Tuning an antibody against the exodeoxyribonuclease 7 small subunit

The target is the small subunit of exodeoxyribonuclease 7 from Chloroflexota. Its modelled binding site spans a loop near the N-terminus and neighbouring helices that mix charged and hydrophobic side chains.

Target sequence: MAKTDKTPLALTYEQAFSELESIVEAMENQQQPLDETMKLFERGQILSQHCTSLLDNAELRIKELNTSKSSLDKED

Starting antibody Fv: VH: QVQLVQSGAEVKKPGASVKVSCKASGYTSDWSYDHWVRQAPGQGLEWMGRIVPDVGYTKYAPRLQDRVTMTRDTSTSTVYMELSSLRSEDTAVYYCARVDFGYDKSRFYWGQGTTVTVSS VL: DVVMTQSPLSLPVTLGQPASISCKSSQSLDGFDGNSYLNWFQQRPGQSPRRLIYEASRRDSGVPDRFSGSGSGTDFTLKISRVEAEDVGVYYCMQELHDPHTFGQGTRLEIK

The predicted pose of the binder on its target:
Amino acid sequence: MAKTDKTPLALTYEQAFSELESIVEAMENQQQPLDETMKLFERGQILSQHCTSLLDNAELRIKELNTSKSSLDKED
Amino acid sequence: QVQLVQSGAEVKKPGASVKVSCKASGYTSDWSYDHWVRQAPGQGLEWMGRIVPDVGYTKYAPRLQDRVTMTRDTSTSTVYMELSSLRSEDTAVYYCARVDFGYDKSRFYWGQGTTVTVSS
Amino acid sequence: DVVMTQSPLSLPVTLGQPASISCKSSQSLDGFDGNSYLNWFQQRPGQSPRRLIYEASRRDSGVPDRFSGSGSGTDFTLKISRVEAEDVGVYYCMQELHDPHTFGQGTRLEIK
């Protein structure tokens, strides 16, 4: 079964990161069946990719602000 | 549409525990968060914590973390909130609420509330 | 914990007149994406709460357009352009950026 669920855009970086931290704690602090561990790992990978995408978008916004600032500093 | 139906009213004595259920019907997403919020008589709302039904991870309000446990049963689409060592100040209406995270926006649903009365 | 402070706590309003409720947070509610994670809920007498506004300014599904939200950072406002009888109830702001999630004390809206 292909994983067609992508992290929805409405999930914020802070929510995704908080859930990711909880998944890591669950994997470290409890013995779990292999199936449950794989589910947590798989969900964690999806959340990590979401966080990375949000960071990349924030980086682009910072670059755009810096470009606009440079343009505004020009005078003719 | 998601509908949240909670278990019925409870009367408890101090020191006991209560476990409230919240069953979801309708479409269920892997990307839903379930919250528990309580409201003492004549007072405002207090967040108790959340559970992610898909994987069972929880986060509790620090004030309550020693006494609250949230669990889920994925086969019945039900989440549970258990509060132990009950005191009279725990008398409140207990709500479950679900946030469904969608592609662009979220949806927010509330259960009908469960009255828990703690009295001698 | 992020403290959410609403004003006024009691808001008597004449039917058909505008109403405005302020909510201030002790910390910024601006998320990493630049959106503000401030919700407004309405609780009519004897009912469960209902979300009116999320992300500070987005109206939830089925919410009349006389309700609007605004603000960012730490300062937020809910406005009702023309108060109707069914608007009686208690209004709560809630932040969902920081754990634990926290509510304002509530604003009771009543018709004079």

All structures and binding outcomes here are computed, and experiments might show something different. Antibody residues are marked heavy or light and numbered sequentially along each chain; unmarked residues are the target's. Each trial mutates the parent sequence, the best design so far, and is compared with it.

1. Does light G31N with light F32Q improve on the starting design? No, it is a predicted step backward. Light Phe32 rests against the target's Tyr13 and makes a backbone hydrogen bond to Glu14, which light Gly31 only grazes. The variant has no reliable pose, but losing the aromatic contact is a plausible cost.

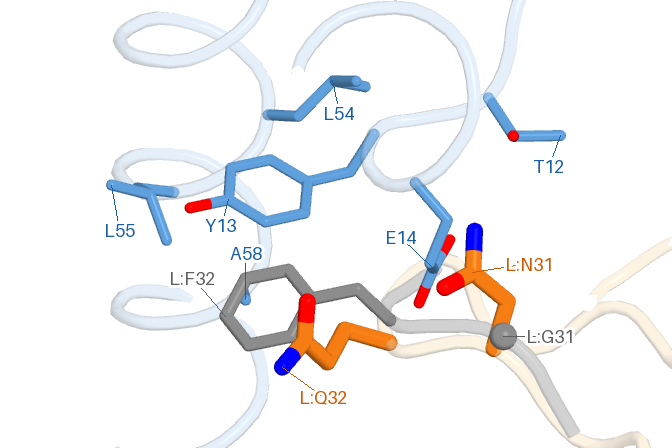
Light F32Q and G31N near target Tyr13 and Glu14, overlaid on the parent pose, with old side chains gray, new ones orange and target residues blue. These views use one predicted model apiece and draw its polar contacts as dashes; the text counts only contacts that most of the models share.

2. What is the verdict on heavy D54L, V55L and F101I? Unfavorable: much weaker predicted binding. In the parent sequence, heavy Asp54 forms salt bridges with Lys39 and Arg43, heavy Val55 meets Leu40 and Arg43, and heavy Phe101 lies along the target loop. Leucine cannot replace the acid's charge, though without a dependable pose the blame remains shared.

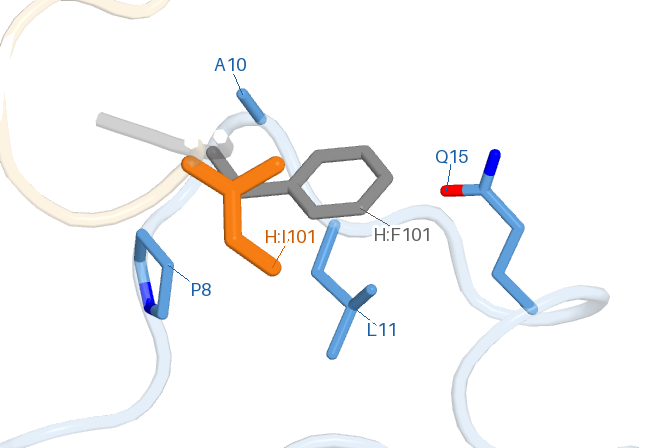
Heavy F101I, overlaid on the parent pose, beside target Pro8, Ala10, Leu11 and Gln15.

3. Are heavy W31E and D104F with light G34W deleterious? Yes, severely, by prediction. Heavy Trp31 contacts both the loop and a helix, including Leu11, Ile46 and Leu47, while the other mutated positions hardly reach the target. Glutamate probably suits this greasy patch poorly, although the variant cannot be placed reliably.

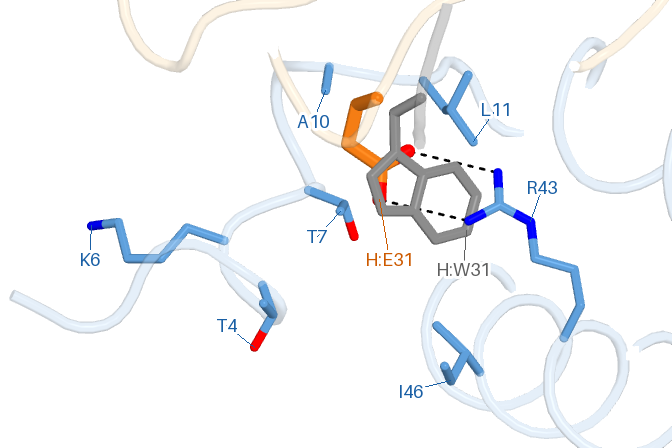
Heavy W31E with target Thr7, Leu11, Arg43 and Ile46.

4. Do heavy W31F, V52D and K105P improve on the parent sequence? Yes, they are a predicted improvement and are carried forward. Heavy Phe31 keeps Arg43 and Ile46 and reaches Leu9. Heavy Asp52 gains a salt bridge to Arg43 but sits near the like-charged Glu19. Heavy Pro105 makes no lasting contact, yet may shape CDR-H3, where heavy Phe101 gains a backbone hydrogen bond with Ala10. No mutation can be credited alone.

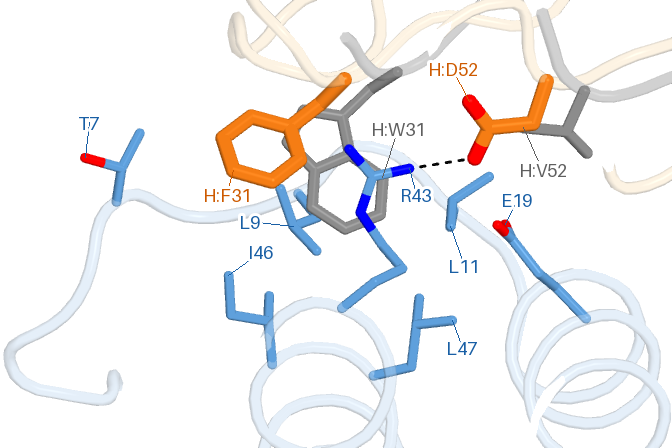
Heavy W31F and V52D with target Leu9, Glu19, Arg43 and Ile46.

5. What is the verdict on heavy D54E, Y57G and F101R? Unfavorable: far weaker modelled binding, with no trustworthy pose. Glutamate lengthens the acid paired with Lys39 and Arg43, glycine removes the ring lying on Ser18, Glu19 and Ser22, and arginine brings charge to the nonpolar Leu9, Ala10 and Leu11. Any of these could hurt.

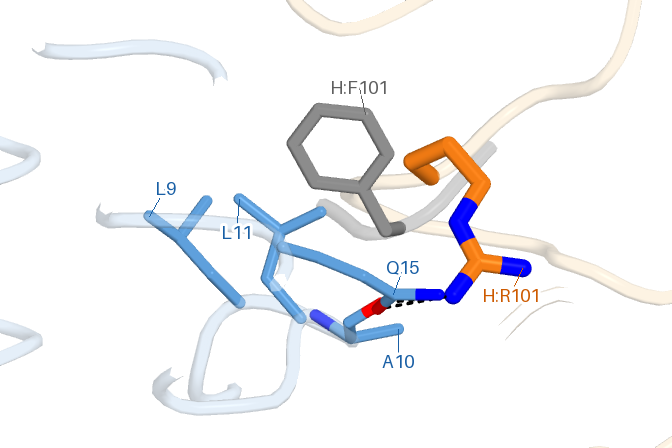
Heavy F101R with target Leu9, Ala10, Leu11 and Gln15.

6. Are heavy F31H and F101R with light G34A deleterious? Yes, the predicted loss is large. Both phenylalanines contact Leu9 in the parent sequence, whereas light Gly34 has no regular partner. The new pose is uncertain, but more polar side chains probably cover this hydrophobic surface less well.

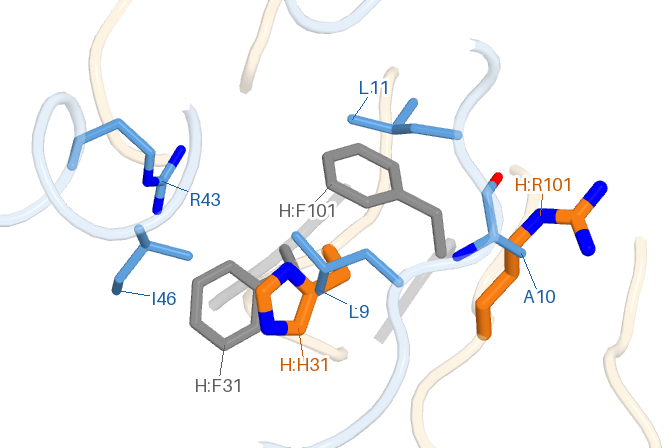
Heavy F101R and F31H, overlaid on the parent pose, near target Leu9, Leu11 and Ile46.

7. Is heavy F31L with heavy D104G an improvement? No, it is predicted to be on par. Heavy Leu31 keeps Arg43 but gives up Leu9 and Ile46, and heavy Gly104 merely brushes Thr7. New contacts elsewhere, heavy Tyr103 with Leu9 and light Phe32 with Arg61, may compensate.

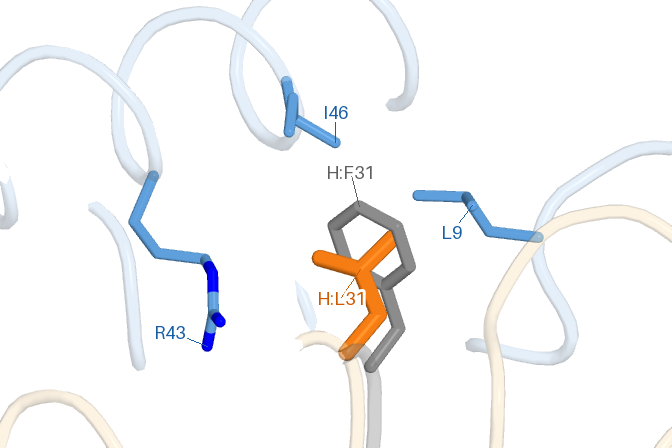
Heavy F31L with target Leu9, Arg43 and Ile46.

8. What is the verdict on heavy F31V, R50Q and D52W? Unfavorable: binding is expected to be much weaker. Valine offers less reach toward Leu9 and Ile46, and tryptophan puts bulk where an acid pairs with Arg43. Heavy Arg50 has only a glancing contact with Ser18 to lose. With no reliable pose, the cause stays open.

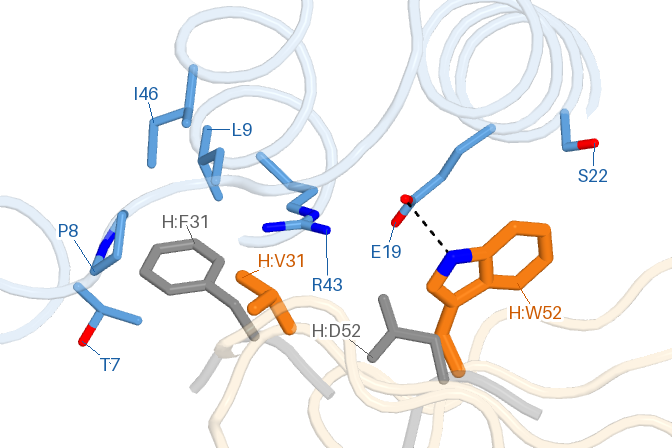
Heavy F31V and D52W with target Leu9, Glu19, Arg43 and Ile46.

9. Are heavy F31W and Y57L with light D33L deleterious? No, they are predicted to be advantageous, and the variant becomes the parent sequence. In a shifted pose, heavy Trp31 spans Lys6 to Pro8 as well as Arg43, Ile46 and Leu47. Heavy Leu57 loses tyrosine's hydrogen bond to Ser18 but reaches Ile23 and Leu40. Light Leu33 trades a backbone hydrogen bond to Arg61 for packing against Tyr13 and Leu54. Together they probably bury more hydrophobic surface.

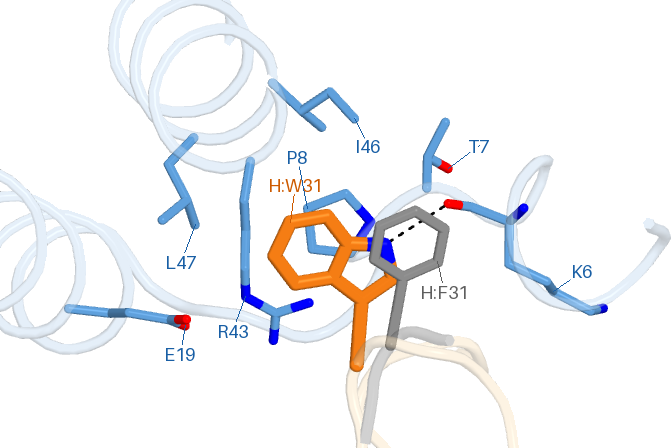
Heavy F31W with target Lys6, Pro8, Arg43, Ile46 and Leu47.

10. Does heavy F101L with light G31S and Y37G improve matters? No, it is a computed step backward. Heavy Leu101 still holds the loop through its backbone, and light Ser31 meets Glu14. Light Gly37, however, loses tyrosine's hydrogen bonds to Thr12 and Glu14 and all its packing, the likeliest cost.

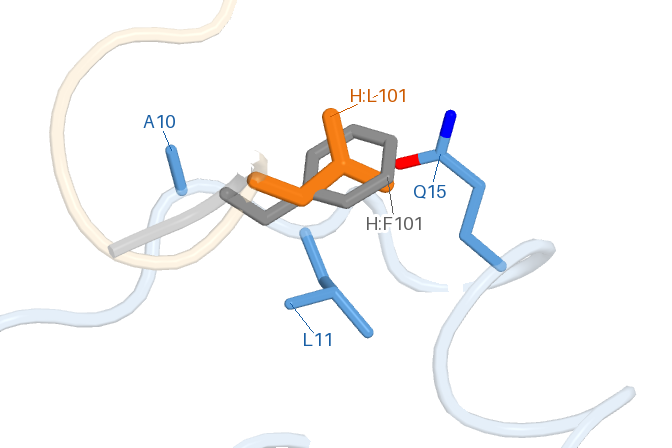
Heavy F101L with target Ala10, Leu11 and Gln15.

11. What is the verdict on heavy F101Y and S106V? Indifferent: no real change is predicted. Heavy Tyr101 preserves the packing and the backbone bonds to Leu9 and Ala10, adding a hydrogen bond to Gln15, while heavy Val106 settles against Ala10. The added bond may only repay the cost of taking polar groups out of water.

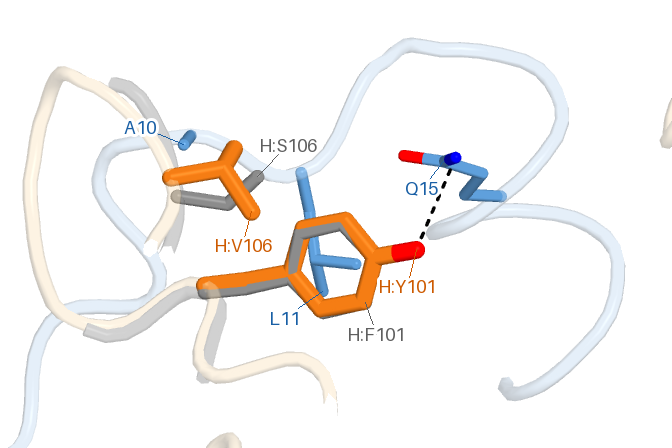
Heavy F101Y and S106V with target Ala10, Leu11 and Gln15.

12. Are heavy W31Y and F101Y with light Y37V deleterious? Yes, modelled binding weakens. Heavy Tyr31 touches Leu9 and Arg43 but misses Ile46 and Leu47, and light Val37 loses the bonds to Thr12 and Glu14. Heavy Tyr101 keeps its backbone bond to Ala10 and is tolerated in trial 11, so suspicion falls on the other two.

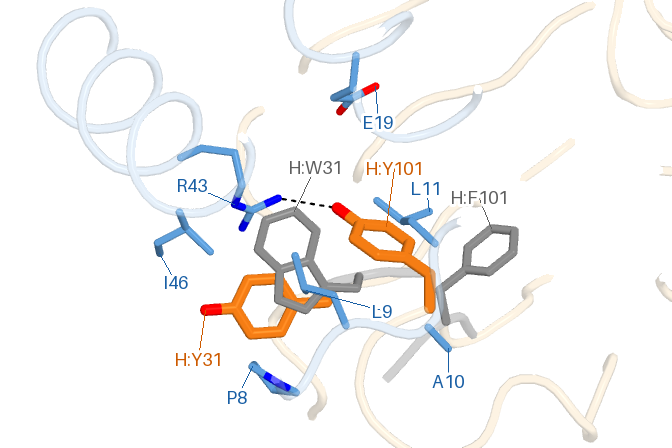
Heavy W31Y and F101Y with target Leu9, Ala10, Leu11 and Arg43.

13. Are heavy F101L and Y103I with light N35H an improvement? No, the prediction is on par with the parent sequence. Heavy Leu101 retains the backbone bonds and the packing on Ala10 and Leu11, suggesting that a ring is optional here. Heavy Ile103 stays peripheral, and light His35 leans on Thr12.

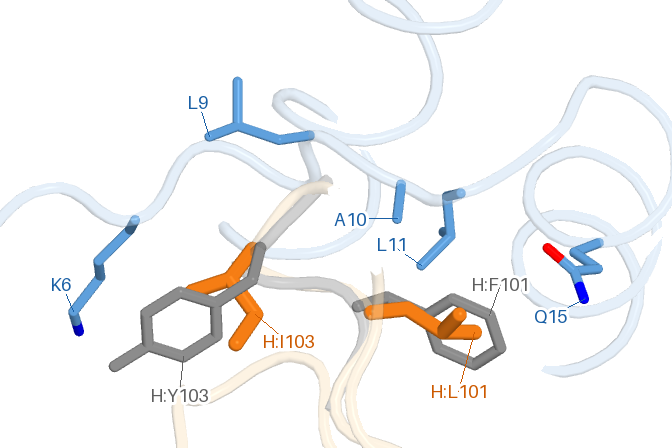
Heavy F101L and Y103I with target Leu9, Ala10 and Leu11.

14. What is the verdict on heavy R50L and D52V? Favorable: stronger predicted binding, and both enter the parent sequence. Heavy Leu50 gives up only a faint contact with Ser18. Heavy Val52 sacrifices the Arg43 salt bridge but removes a negative charge beside Glu19, while heavy Trp31 and heavy Tyr33 gain packing on Leu11. Relieved repulsion may help, although the reverse mutation is part of trial 4's gain and neither is tested alone.

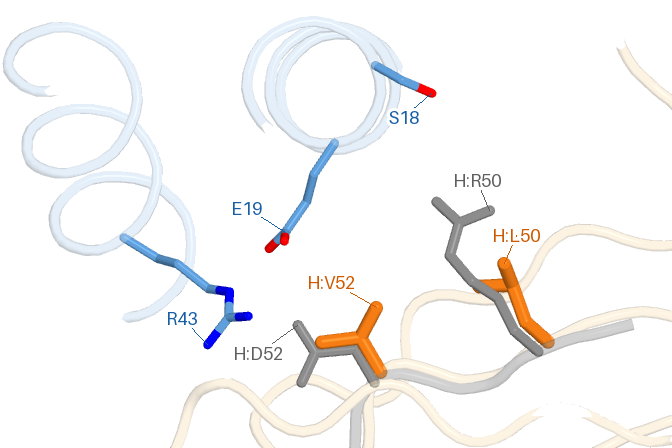
Heavy D52V and R50L with target Ser18, Glu19 and Arg43.

15. Is heavy D54G with light N35W and Y37K deleterious? Yes, strongly so in the prediction. The variant, which has no dependable pose, lacks both the acid facing Lys39 and Arg43 and the tyrosine gripping Thr12 and Glu14. Light Trp35 might also crowd the latter pair.

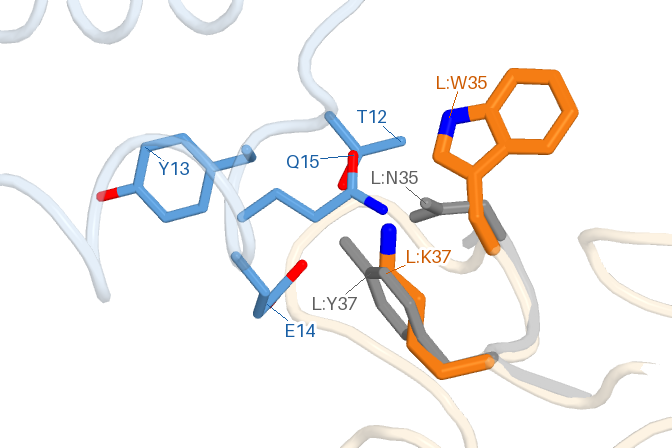
Light Y37K and N35W, overlaid on the parent pose, beside target Thr12 to Gln15.

16. Do light G31V, L33N and Y37R improve on the parent sequence? No, they are a large predicted step backward. Light Val31 meets Glu14, but light Asn33 exchanges packing on Tyr13 and Leu54 for a hydrogen bond to Arg61. Light Arg37 only skims Thr12 and Gln15 and forms no salt bridge with Glu14, so opposite charge seems a poor substitute for tyrosine's fit.

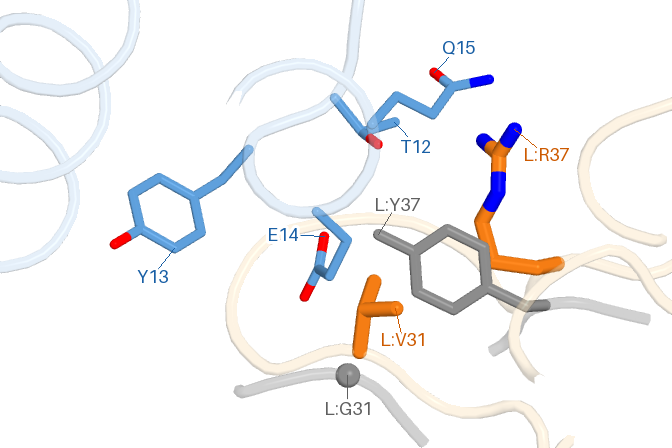
Light Y37R and G31V with target Thr12 to Gln15.

17. What is the verdict on heavy V52F and S106P with light Y37V? Unfavorable: far weaker computed binding. Heavy Phe52 and heavy Pro106 gain packing on Glu19 and Ala10 respectively, but light Val37 loses the tyrosine's whole network, and heavy Trp31 slips from Leu9 and Leu11 toward Lys6 and Thr7. The losses apparently outweigh the gains.

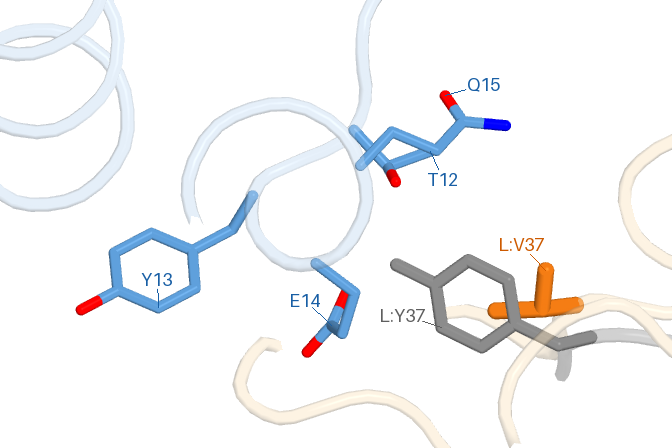
Light Y37V with target Thr12 to Gln15.

18. Is heavy V55L with light L33Y and E96Y deleterious? Yes, predicted binding falls sharply. The pose shifts: heavy Leu55 leaves Lys39, Leu40 and Arg43, light Tyr33 lands on Ala26 and Leu40 instead of Tyr13 and Leu54, and light Tyr96 meets Pro33. Heavy Asp54 also loses Lys39. The larger side chains may not fit the earlier arrangement.

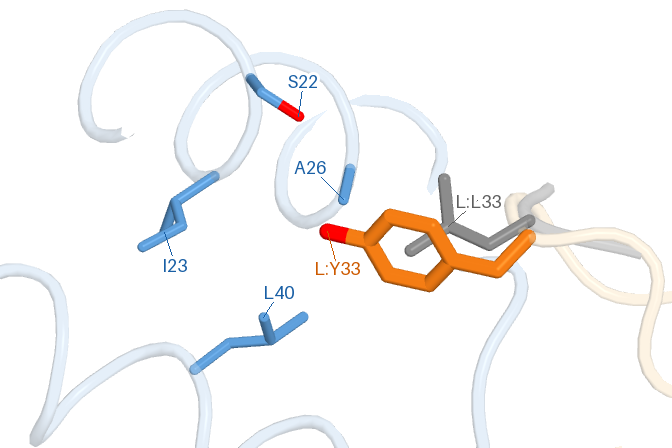
Light L33Y near target Ala26 and Leu40, with the parent antibody overlaid on the new pose.

The best design comes from trial 14 and is predicted to bind far better than the start. Its net mutations are heavy R50L, Y57L and K105P and light D33L.

Final sequence: VH: QVQLVQSGAEVKKPGASVKVSCKASGYTSDWSYDHWVRQAPGQGLEWMGLIVPDVGLTKYAPRLQDRVTMTRDTSTSTVYMELSSLRSEDTAVYYCARVDFGYDPSRFYWGQGTTVTVSS VL: DVVMTQSPLSLPVTLGQPASISCKSSQSLDGFLGNSYLNWFQQRPGQSPRRLIYEASRRDSGVPDRFSGSGSGTDFTLKISRVEAEDVGVYYCMQELHDPHTFGQGTRLEIK

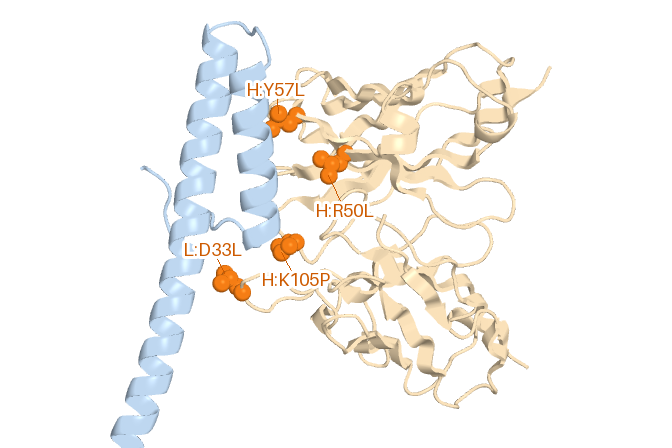
The final complex, with the target pale blue, the antibody pale orange and side chains that differ from the start as orange spheres.

The predictions favor broad hydrophobic contact around well-placed polar groups. Heavy Trp31 bridges the target's loop and helix, though phenylalanine and leucine also serve in some backgrounds. Heavy position 101 suits phenylalanine, tyrosine or leucine, with its backbone bonded to Ala10. Heavy Val55 and heavy Leu57 cover the Leu40 patch, while light Phe32 and light Leu33 cover Tyr13 and nearby leucines. The favored polar anchors are heavy Asp54 against Lys39 and Arg43 and light Tyr37 against Thr12 and Glu14. Heavy Tyr33 also bonds to Glu19, but is never varied.

The predictions discourage replacing light Tyr37 or heavy Asp54, placing charge at heavy 31 or 101, and adding bulk at heavy 52 or 55. Every variant with such a change fares worse, though each carries other mutations too.